# Design review of a minibinder for a DALR anticodon-binding domain

The starting design was a 94-residue minibinder with five helices, set against the largely helical surface of a DALR anticodon-binding domain-containing protein from Ichthyocystis. All structures and outcomes here were computed, and none was measured.

Target sequence, possibly one domain of the protein: PTSRVLLVHIAEFPDVLKKCSEELSPHALTHYLKELAAVFHGFYNAERVLSDDSIMRSIRMRIVMTTQQVLRTGFKILGISAPKQM

Starting binder: SELSDEELIRGAEDFVEAMQNDPEFAKRAKMLEEAAEGKEELSEEEKKENRKKARETLKNLRAILEELEKDPELSKKFLGDGDLKELMDAVDAQ

Here is the predicted structure of the unmutated complex.
Amino acid sequence: PTSRVLLVHIAEFPDVLKKCSEELSPHALTHYLKELAAVFHGFYNAERVLSDDSIMRSIRMRIVMTTQQVLRTGFKILGISAPKQM
Amino acid sequence: SELSDEELIRGAEDFVEAMQNDPEFAKRAKMLEEAAEGKEELSEEEKKENRKKARETLKNLRAILEELEKDPELSKKFLGDGDLKELMDAVDAQ
């Protein structure tokens, strides 16, 4: 399922961040973030995140928040202004 | 202050849209790649902050996987036939 793909992709972030920090590999970070966005898009389109099932919704929202934290961190490293909610 | 679920989702979608449609993202990424070719290094403070964010990501991910571990039905819904233990081991190895 798309949620598995997204979770596996999120798990790669620490290695990507290490490469960016220690090996001066910003290309790896930009590539990773583009892939993450594509995978998140597939997850959101395939999953009903705002489900009435409170357990499913809670877990899906944790996945959304973790994805957003990764994206926000990546944008900060690249020096790009983060979008605001609202 | 606390954001609603809808606002949090909108925030994540805004990041996706920025990556797809904002020439500033492509321009900044190219500038950073060029700076790396000049062999500038991140400061020790920046490296430390990055490690902290990596640990935060792993902690958040681990918490999700622990919830799935409690209920085989949830694990199947989110991971399908994927191996929960394998993913947890990969997270813990980092």

Binder helix 1 laid Leu8, Ile9, Ala12, Phe15, Val16 and Met19 along a mostly hydrophobic stretch that included target Phe40, Met61, Leu71 and Phe75. Helix 2 lay near target Pro26, Thr30 and Ile80, and helix 3 ran past target Ser21, Pro14 and Leu7. On helix 4, binder Phe78 sat among target Met56, Ile59, Arg60 and Ile63.

Each variant was made from the best design so far, called the reference, and compared with it. All substitutions were in the binder.

## Leu58Trp

Here Leu58Trp lowered predicted binding. The helix 3 leucine had rested against target Pro14, and tryptophan reached target Ala11 as well. Binder Gln94, however, lost its hydrogen bond to the Ala11 backbone, suggesting that the large ring disturbed a neighbouring interaction.

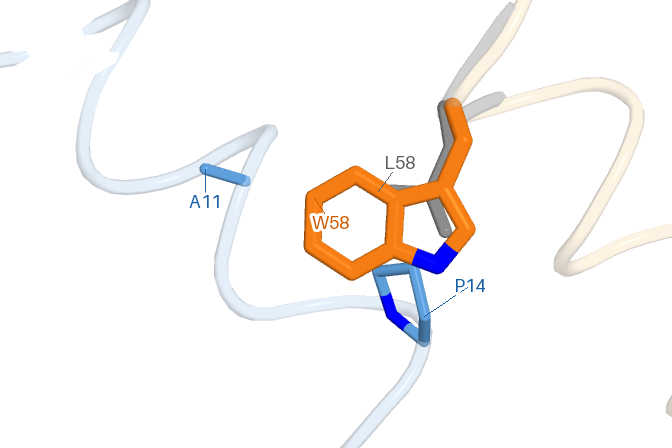
Leu58Trp beside target Ala11 and Pro14, with the old side chain in gray, the new one in orange and target residues in blue. Here and below, any dashes link polar atoms that lie close in one sampled model; the description keeps to bonds found in a majority of the models.

## Leu8Ala

Following Leu8Ala, the binder was predicted to bind about as strongly as before, and the reference stayed. Leucine in helix 1 had lain against target Met61 and Met65, which alanine only grazed. That leucine contact apparently contributed little.

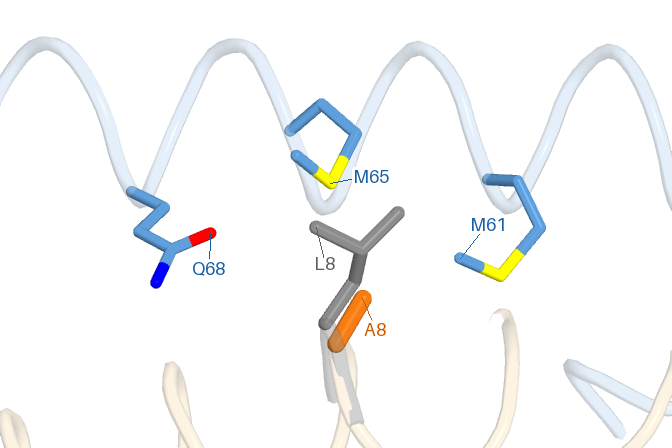
Leu8Ala with target Met61, Met65 and Gln68.

## Glu13Lys

According to the model, Glu13Lys likely had no effect on binding, and it was not kept. Lysine on helix 1 still touched target Tyr44 but lacked the glutamate's hydrogen bond to it, so that bond seemed dispensable.

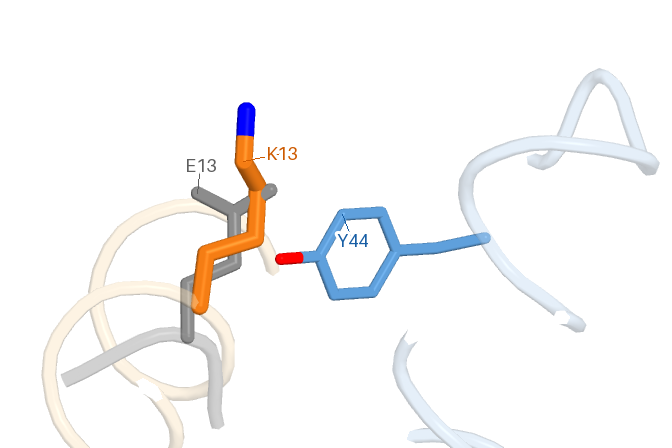
Glu13Lys next to target Tyr44.

## Gly11Ser

Gly11Ser strengthened predicted binding to the target. Glycine in helix 1 had scarcely reached target Gln68 and Gln85, whereas serine sat against Gln68 and hydrogen-bonded to it. Binder Ala12 also met that glutamine, although binder Thr57 lost its hydrogen bond to target Gln69.

The small hydroxyl plausibly suited the glutamine amide, and replacing a flexible glycine may also have steadied the helix. This variant became the reference.

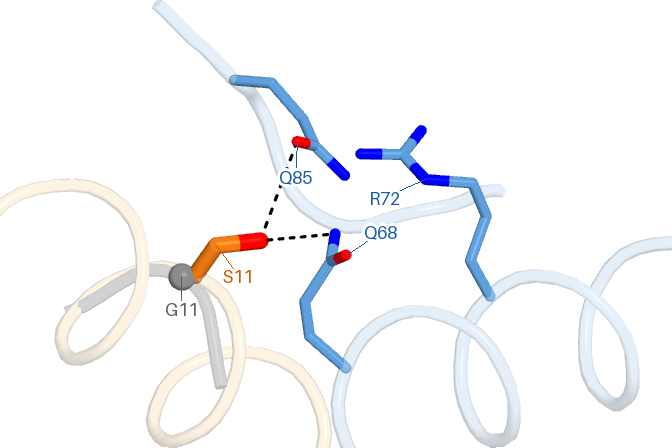
Gly11Ser with target Gln68, Arg72 and Gln85.

## Ala29Ser

For the Ala29Ser variant, the computed binding result was parity with the reference. Both side chains on helix 2 touched target Thr30, and the added hydroxyl found no hydrogen-bond partner on the target. Alanine was retained.

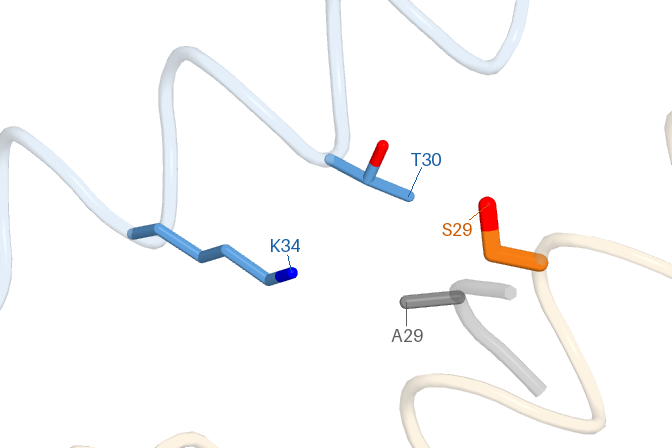
Ala29Ser near target Thr30 and Lys34.

## Glu33Leu

Once Glu33Leu was made, the binder was expected to grip the target more loosely than the reference did. Glutamate on helix 2 had touched target His27, while leucine spread over target Pro26, His27 and Thr30. The wider contact did not help, perhaps because a carboxylate suited the histidine better than a hydrocarbon did.

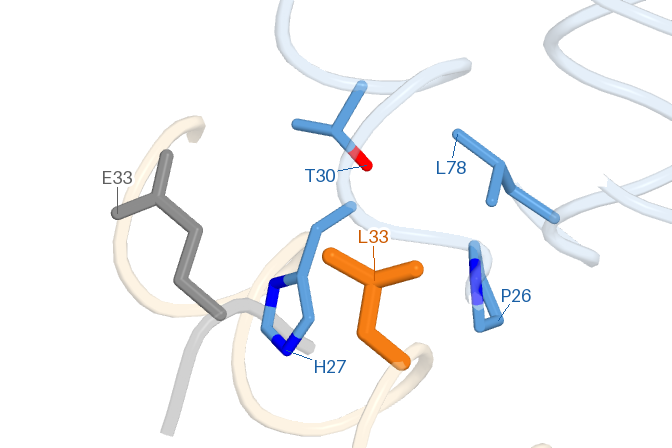
Glu33Leu with target Pro26, His27 and Thr30, the old binder laid onto the new pose.

## Glu41Arg

Here Glu41Arg kept predicted binding steady and was not adopted. This loop position leaned on target Leu24 with either charge, as might be expected of a contact with an uncharged side chain.

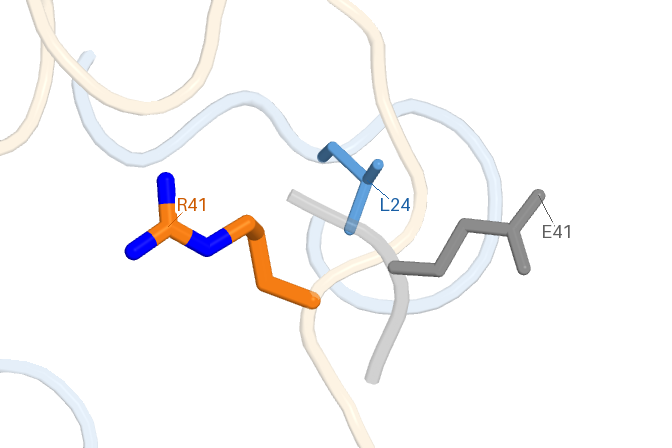
Glu41Arg beside target Leu24.

## Ala12Tyr/Ala54Trp

Following Ala12Tyr/Ala54Trp, the binder was predicted to bind far more weakly. Binder Ala12 in helix 1 had faced target Phe40 and Gln68, and binder Ala54 in helix 3 had faced target Pro14. The variant could not be placed reliably on the target, so its contacts were unknown. Large rings may have overfilled close-fitting sites, but neither substitution could be blamed individually.

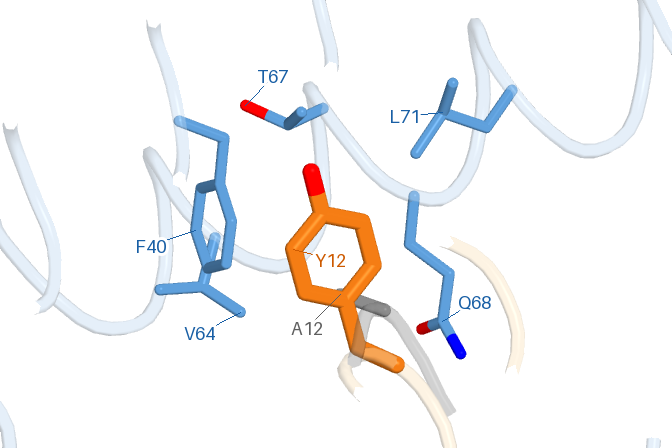
Ala12Tyr with target Phe40, Val64, Thr67, Gln68 and Leu71.

## Glu33Lys

The model indicated that Glu33Lys likely diminished binding. Lysine kept the contact with target His27 and added target Pro26, while binder Glu6 and Ile9 lost contact with target Leu50. With both leucine and lysine scoring below glutamate, a preference for an acidic side chain here was a reasonable inference.

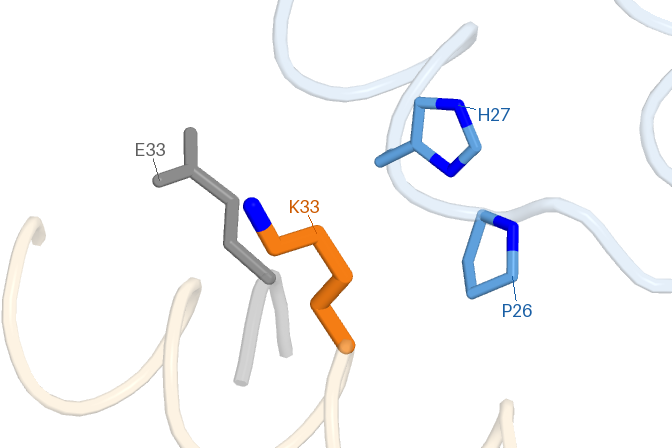
Glu33Lys with target Pro26 and His27, the old binder superimposed on the new pose.

## Leu42Phe

Leu42Phe strengthened modelled binding to the target. The loop leucine had touched target Ser21 and Leu24, and phenylalanine settled against target Cys20, Ser21 and Ile77. Binder Arg51 also gained a salt bridge with target Glu22, while binder Arg28 lost a hydrogen bond to the backbone of target Leu78.

The broad ring probably covered the nonpolar surface between the cysteine and isoleucine better than leucine had. It joined Ser11 in the new reference.

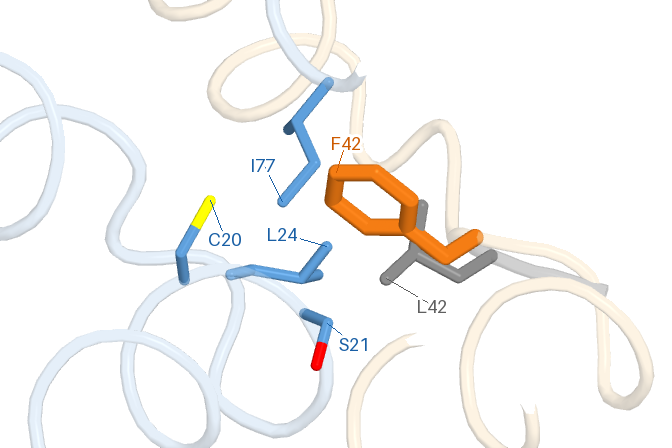
Leu42Phe among target Cys20, Ser21, Leu24 and Ile77.

## Phe15Ile

For Phe15Ile, computed binding showed a loss relative to the reference. The helix 1 phenylalanine had spanned target Leu71, Arg72, Phe75, Ala82 and Pro83. Isoleucine held only Leu71 and Arg72, so the shorter, beta-branched side chain seemed unable to fill the site.

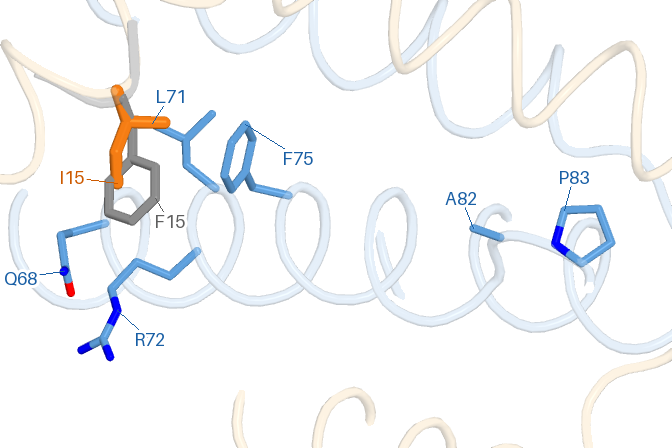
Phe15Ile with target Leu71, Arg72, Phe75, Ala82 and Pro83.

## Phe15Leu

With Phe15Leu in place, the binder was expected to grip about as tightly as the reference. Unlike isoleucine, leucine still reached target Phe75 and Pro83 as well as Leu71 and Arg72. Shape and reach therefore appeared to matter more than aromaticity. Phenylalanine stayed in the reference.

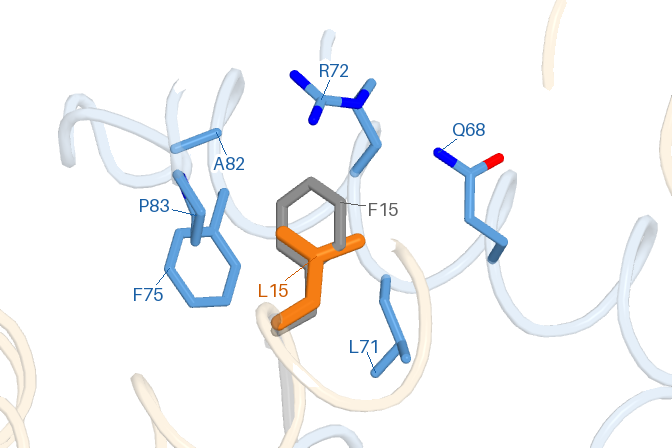
Phe15Leu with target Leu71, Arg72, Phe75, Ala82 and Pro83.

## Ala54Leu

Here Ala54Leu lowered predicted binding. Leucine extended the alanine's contact with target Pro14 to target Phe13 and Leu17. On helix 2, however, binder Phe25 parted from target Leu33 and Leu78, and binder Glu33 lost a hydrogen bond to target His27. Extra bulk on helix 3 may have shifted how the binder sat.

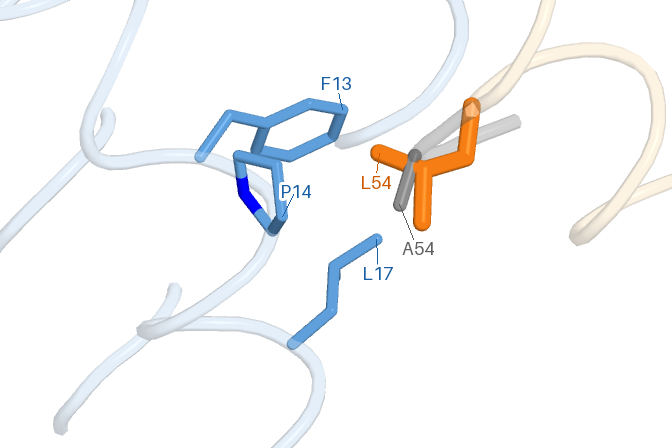
Ala54Leu against target Phe13, Pro14 and Leu17.

## Glu13Ala/Lys77Arg

Following Glu13Ala/Lys77Arg, the binder bound more weakly in the model. Binder Glu13 had touched target Phe40 in this reference, and alanine touched target Tyr44 instead. On helix 4, arginine kept the lysine's contact with target Met56.

Binder Ser11 lost its hydrogen bond to target Gln68, and binder Ile9 left target Val49 and Leu50. These helix 1 changes could explain the result, though neither substitution was tested alone.

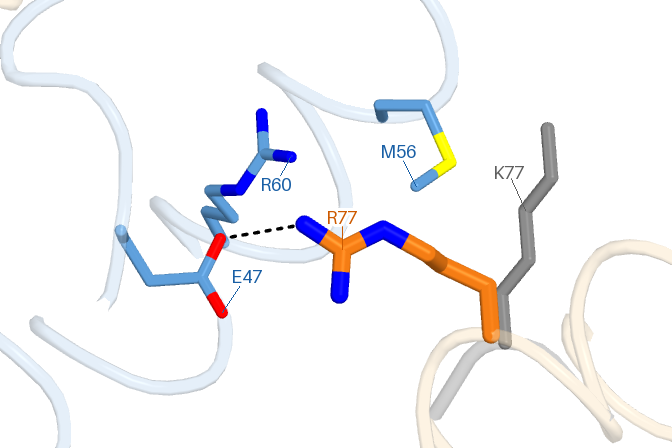
Lys77Arg with target Glu47, Met56 and Arg60.

## Ala29Trp/Phe42Leu

By the model's account, Ala29Trp/Phe42Leu likely diminished binding. Tryptophan reached beyond target Thr30 to Leu33, Phe75, Leu78 and Ile80, while the restored loop leucine lost target Cys20 and Ile77. Binder Phe15 and Ala18 also lost contact with target Arg72 and Phe75, respectively. Because the pair undid an earlier gain, the tryptophan's own effect remained uncertain.

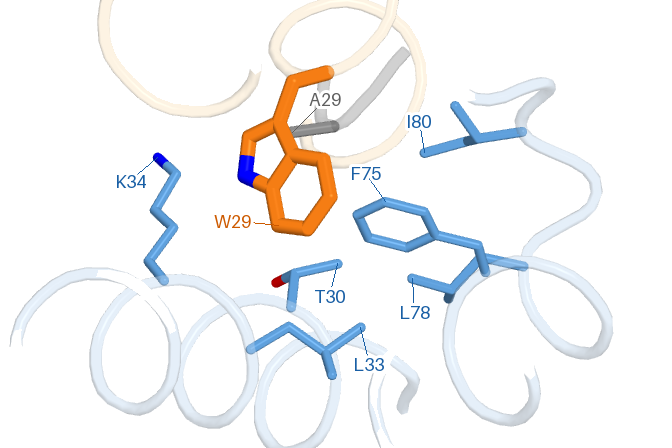
Ala29Trp with target Thr30, Leu33, Phe75, Leu78 and Ile80, the old binder laid onto the new pose.

## Phe78Tyr

Phe78Tyr weakened predicted binding to the target. The backbone at this helix 4 position kept its hydrogen bonds to target Ser3 and Arg4, and the ring stayed against target Ile59 and Ile63. Tyrosine hydrogen-bonded to the backbone of target Met56 but gave up close packing with that residue and target Arg60. The new bond may not have repaid the cost of fitting a hydroxyl into a largely nonpolar site.

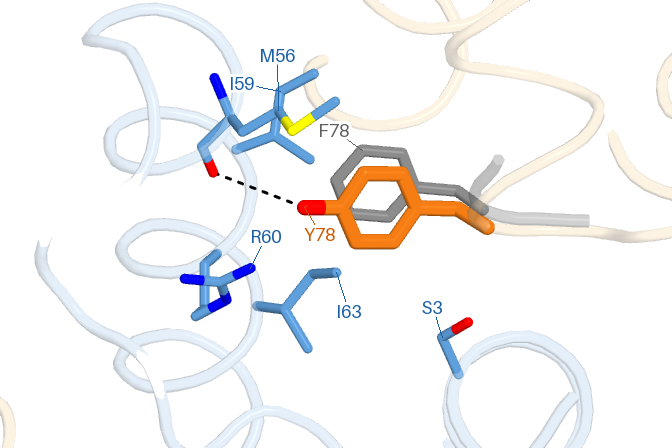
Phe78Tyr among target Ser3, Met56, Ile59, Arg60 and Ile63.

## Leu8Trp/Met19Val

For Leu8Trp/Met19Val, computed binding showed a gain over the reference, and both helix 1 substitutions were carried forward. Tryptophan touched target Met61, Met65 and Gln68, as leucine had. Valine kept the methionine's contacts with target Leu33, Ala37 and Phe75 and exchanged target Leu71 for Lys34. Binder Glu24 gained a hydrogen bond to the backbone of target Ser81, while binder Glu33 lost its bond to target His27.

An indole can pack well against methionines, but the contacts did not clearly explain the gain or show which substitution supplied it.

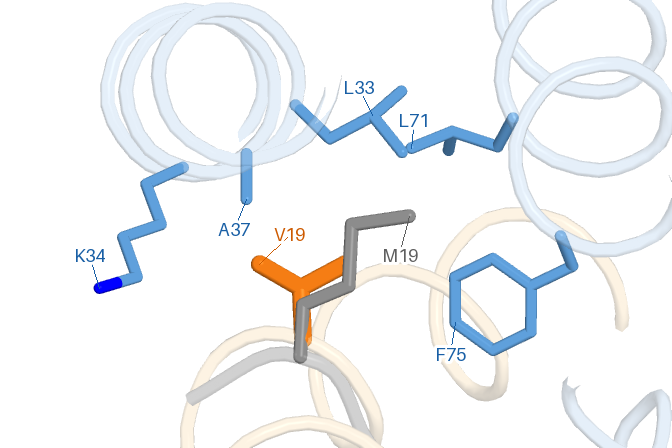
Met19Val with target Leu33, Lys34, Ala37, Leu71 and Phe75.

## Lys47Tyr

Once Lys47Tyr was made, the predicted grip was looser than that of the reference. The helix 3 lysine had only brushed target Ser21. Tyrosine pressed against that serine and binder Phe42 lost contact with it, suggesting that the rings competed for space. Binder Lys53 and Ile64 also left target Thr73 and Leu7, respectively.

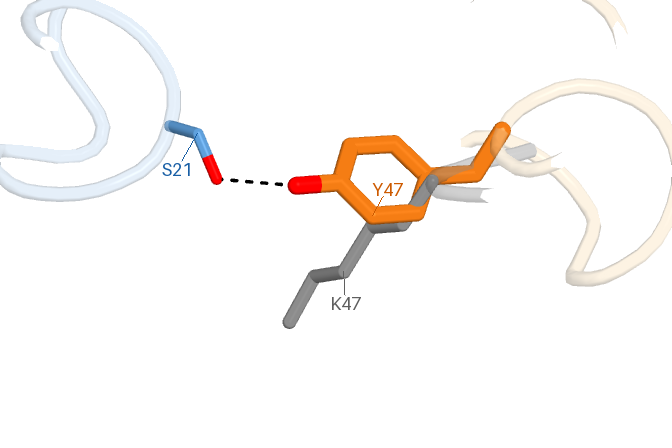
Lys47Tyr beside target Ser21, the old binder superimposed on the new pose.

## Gln20Met/Thr57Asn

Here Gln20Met/Thr57Asn lowered predicted binding sharply. On helix 1, methionine rested on target Ala37, which glutamine had only skimmed. On helix 3, asparagine traded the threonine's contact with target Phe13 for target Gln69 and Val70 and a hydrogen bond to target Thr73.

Binder Ile64 and Leu68 lost target Leu7 and Ile59, respectively, and binder Gln94 lost its bond to the target Ala11 backbone. The more polar asparagine may have unseated helix 3, but its effect could not be separated from that of the methionine.

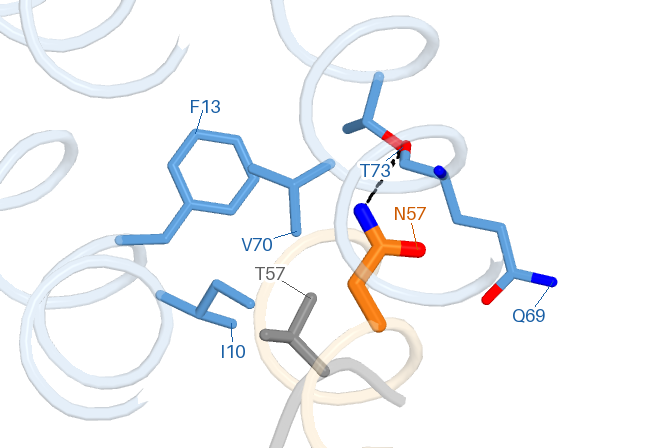
Thr57Asn with target Ile10, Phe13, Gln69, Val70 and Thr73.

## The resulting design

The best design was Leu8Trp/Gly11Ser/Met19Val/Leu42Phe. It was predicted to bind far better than the starting design, and its interface was modelled with confidence.

Final binder: SELSDEEWIRSAEDFVEAVQNDPEFAKRAKMLEEAAEGKEEFSEEEKKENRKKARETLKNLRAILEELEKDPELSKKFLGDGDLKELMDAVDAQ

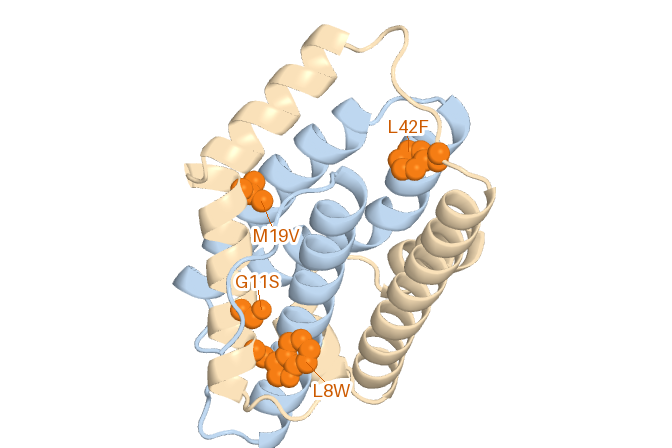
The final complex, with the target in pale blue, the binder in pale orange and side chains that differ from the start as orange spheres.

## What this target wants from a binder

The predictions favored a hydrophobic face on binder helix 1, with a small polar Ser11 that hydrogen-bonded to target Gln68 and, in the final design, Gln85. Binder position 15 needed the reach of phenylalanine or leucine toward target Phe75 and Pro83, and binder Trp8 and Val19 were favored as a pair. Elsewhere on the binder, the preferred residues were Phe42 by target Cys20 and Ile77, an acidic Glu33 near target His27, a small Ala54 against target Pro14, and Phe78 by target Ile59 and Ile63.

The predictions went against added bulk at binder positions 47, 54 and 58 on helix 3, isoleucine at 15, leucine or lysine at 33, and tyrosine at 78. The largest losses came from Ala12Tyr/Ala54Trp and Gln20Met/Thr57Asn, each judged only as a pair. Extra local contact often came with weaker predicted binding when established contacts were lost elsewhere, so a larger side chain was best judged by how the whole binder sat.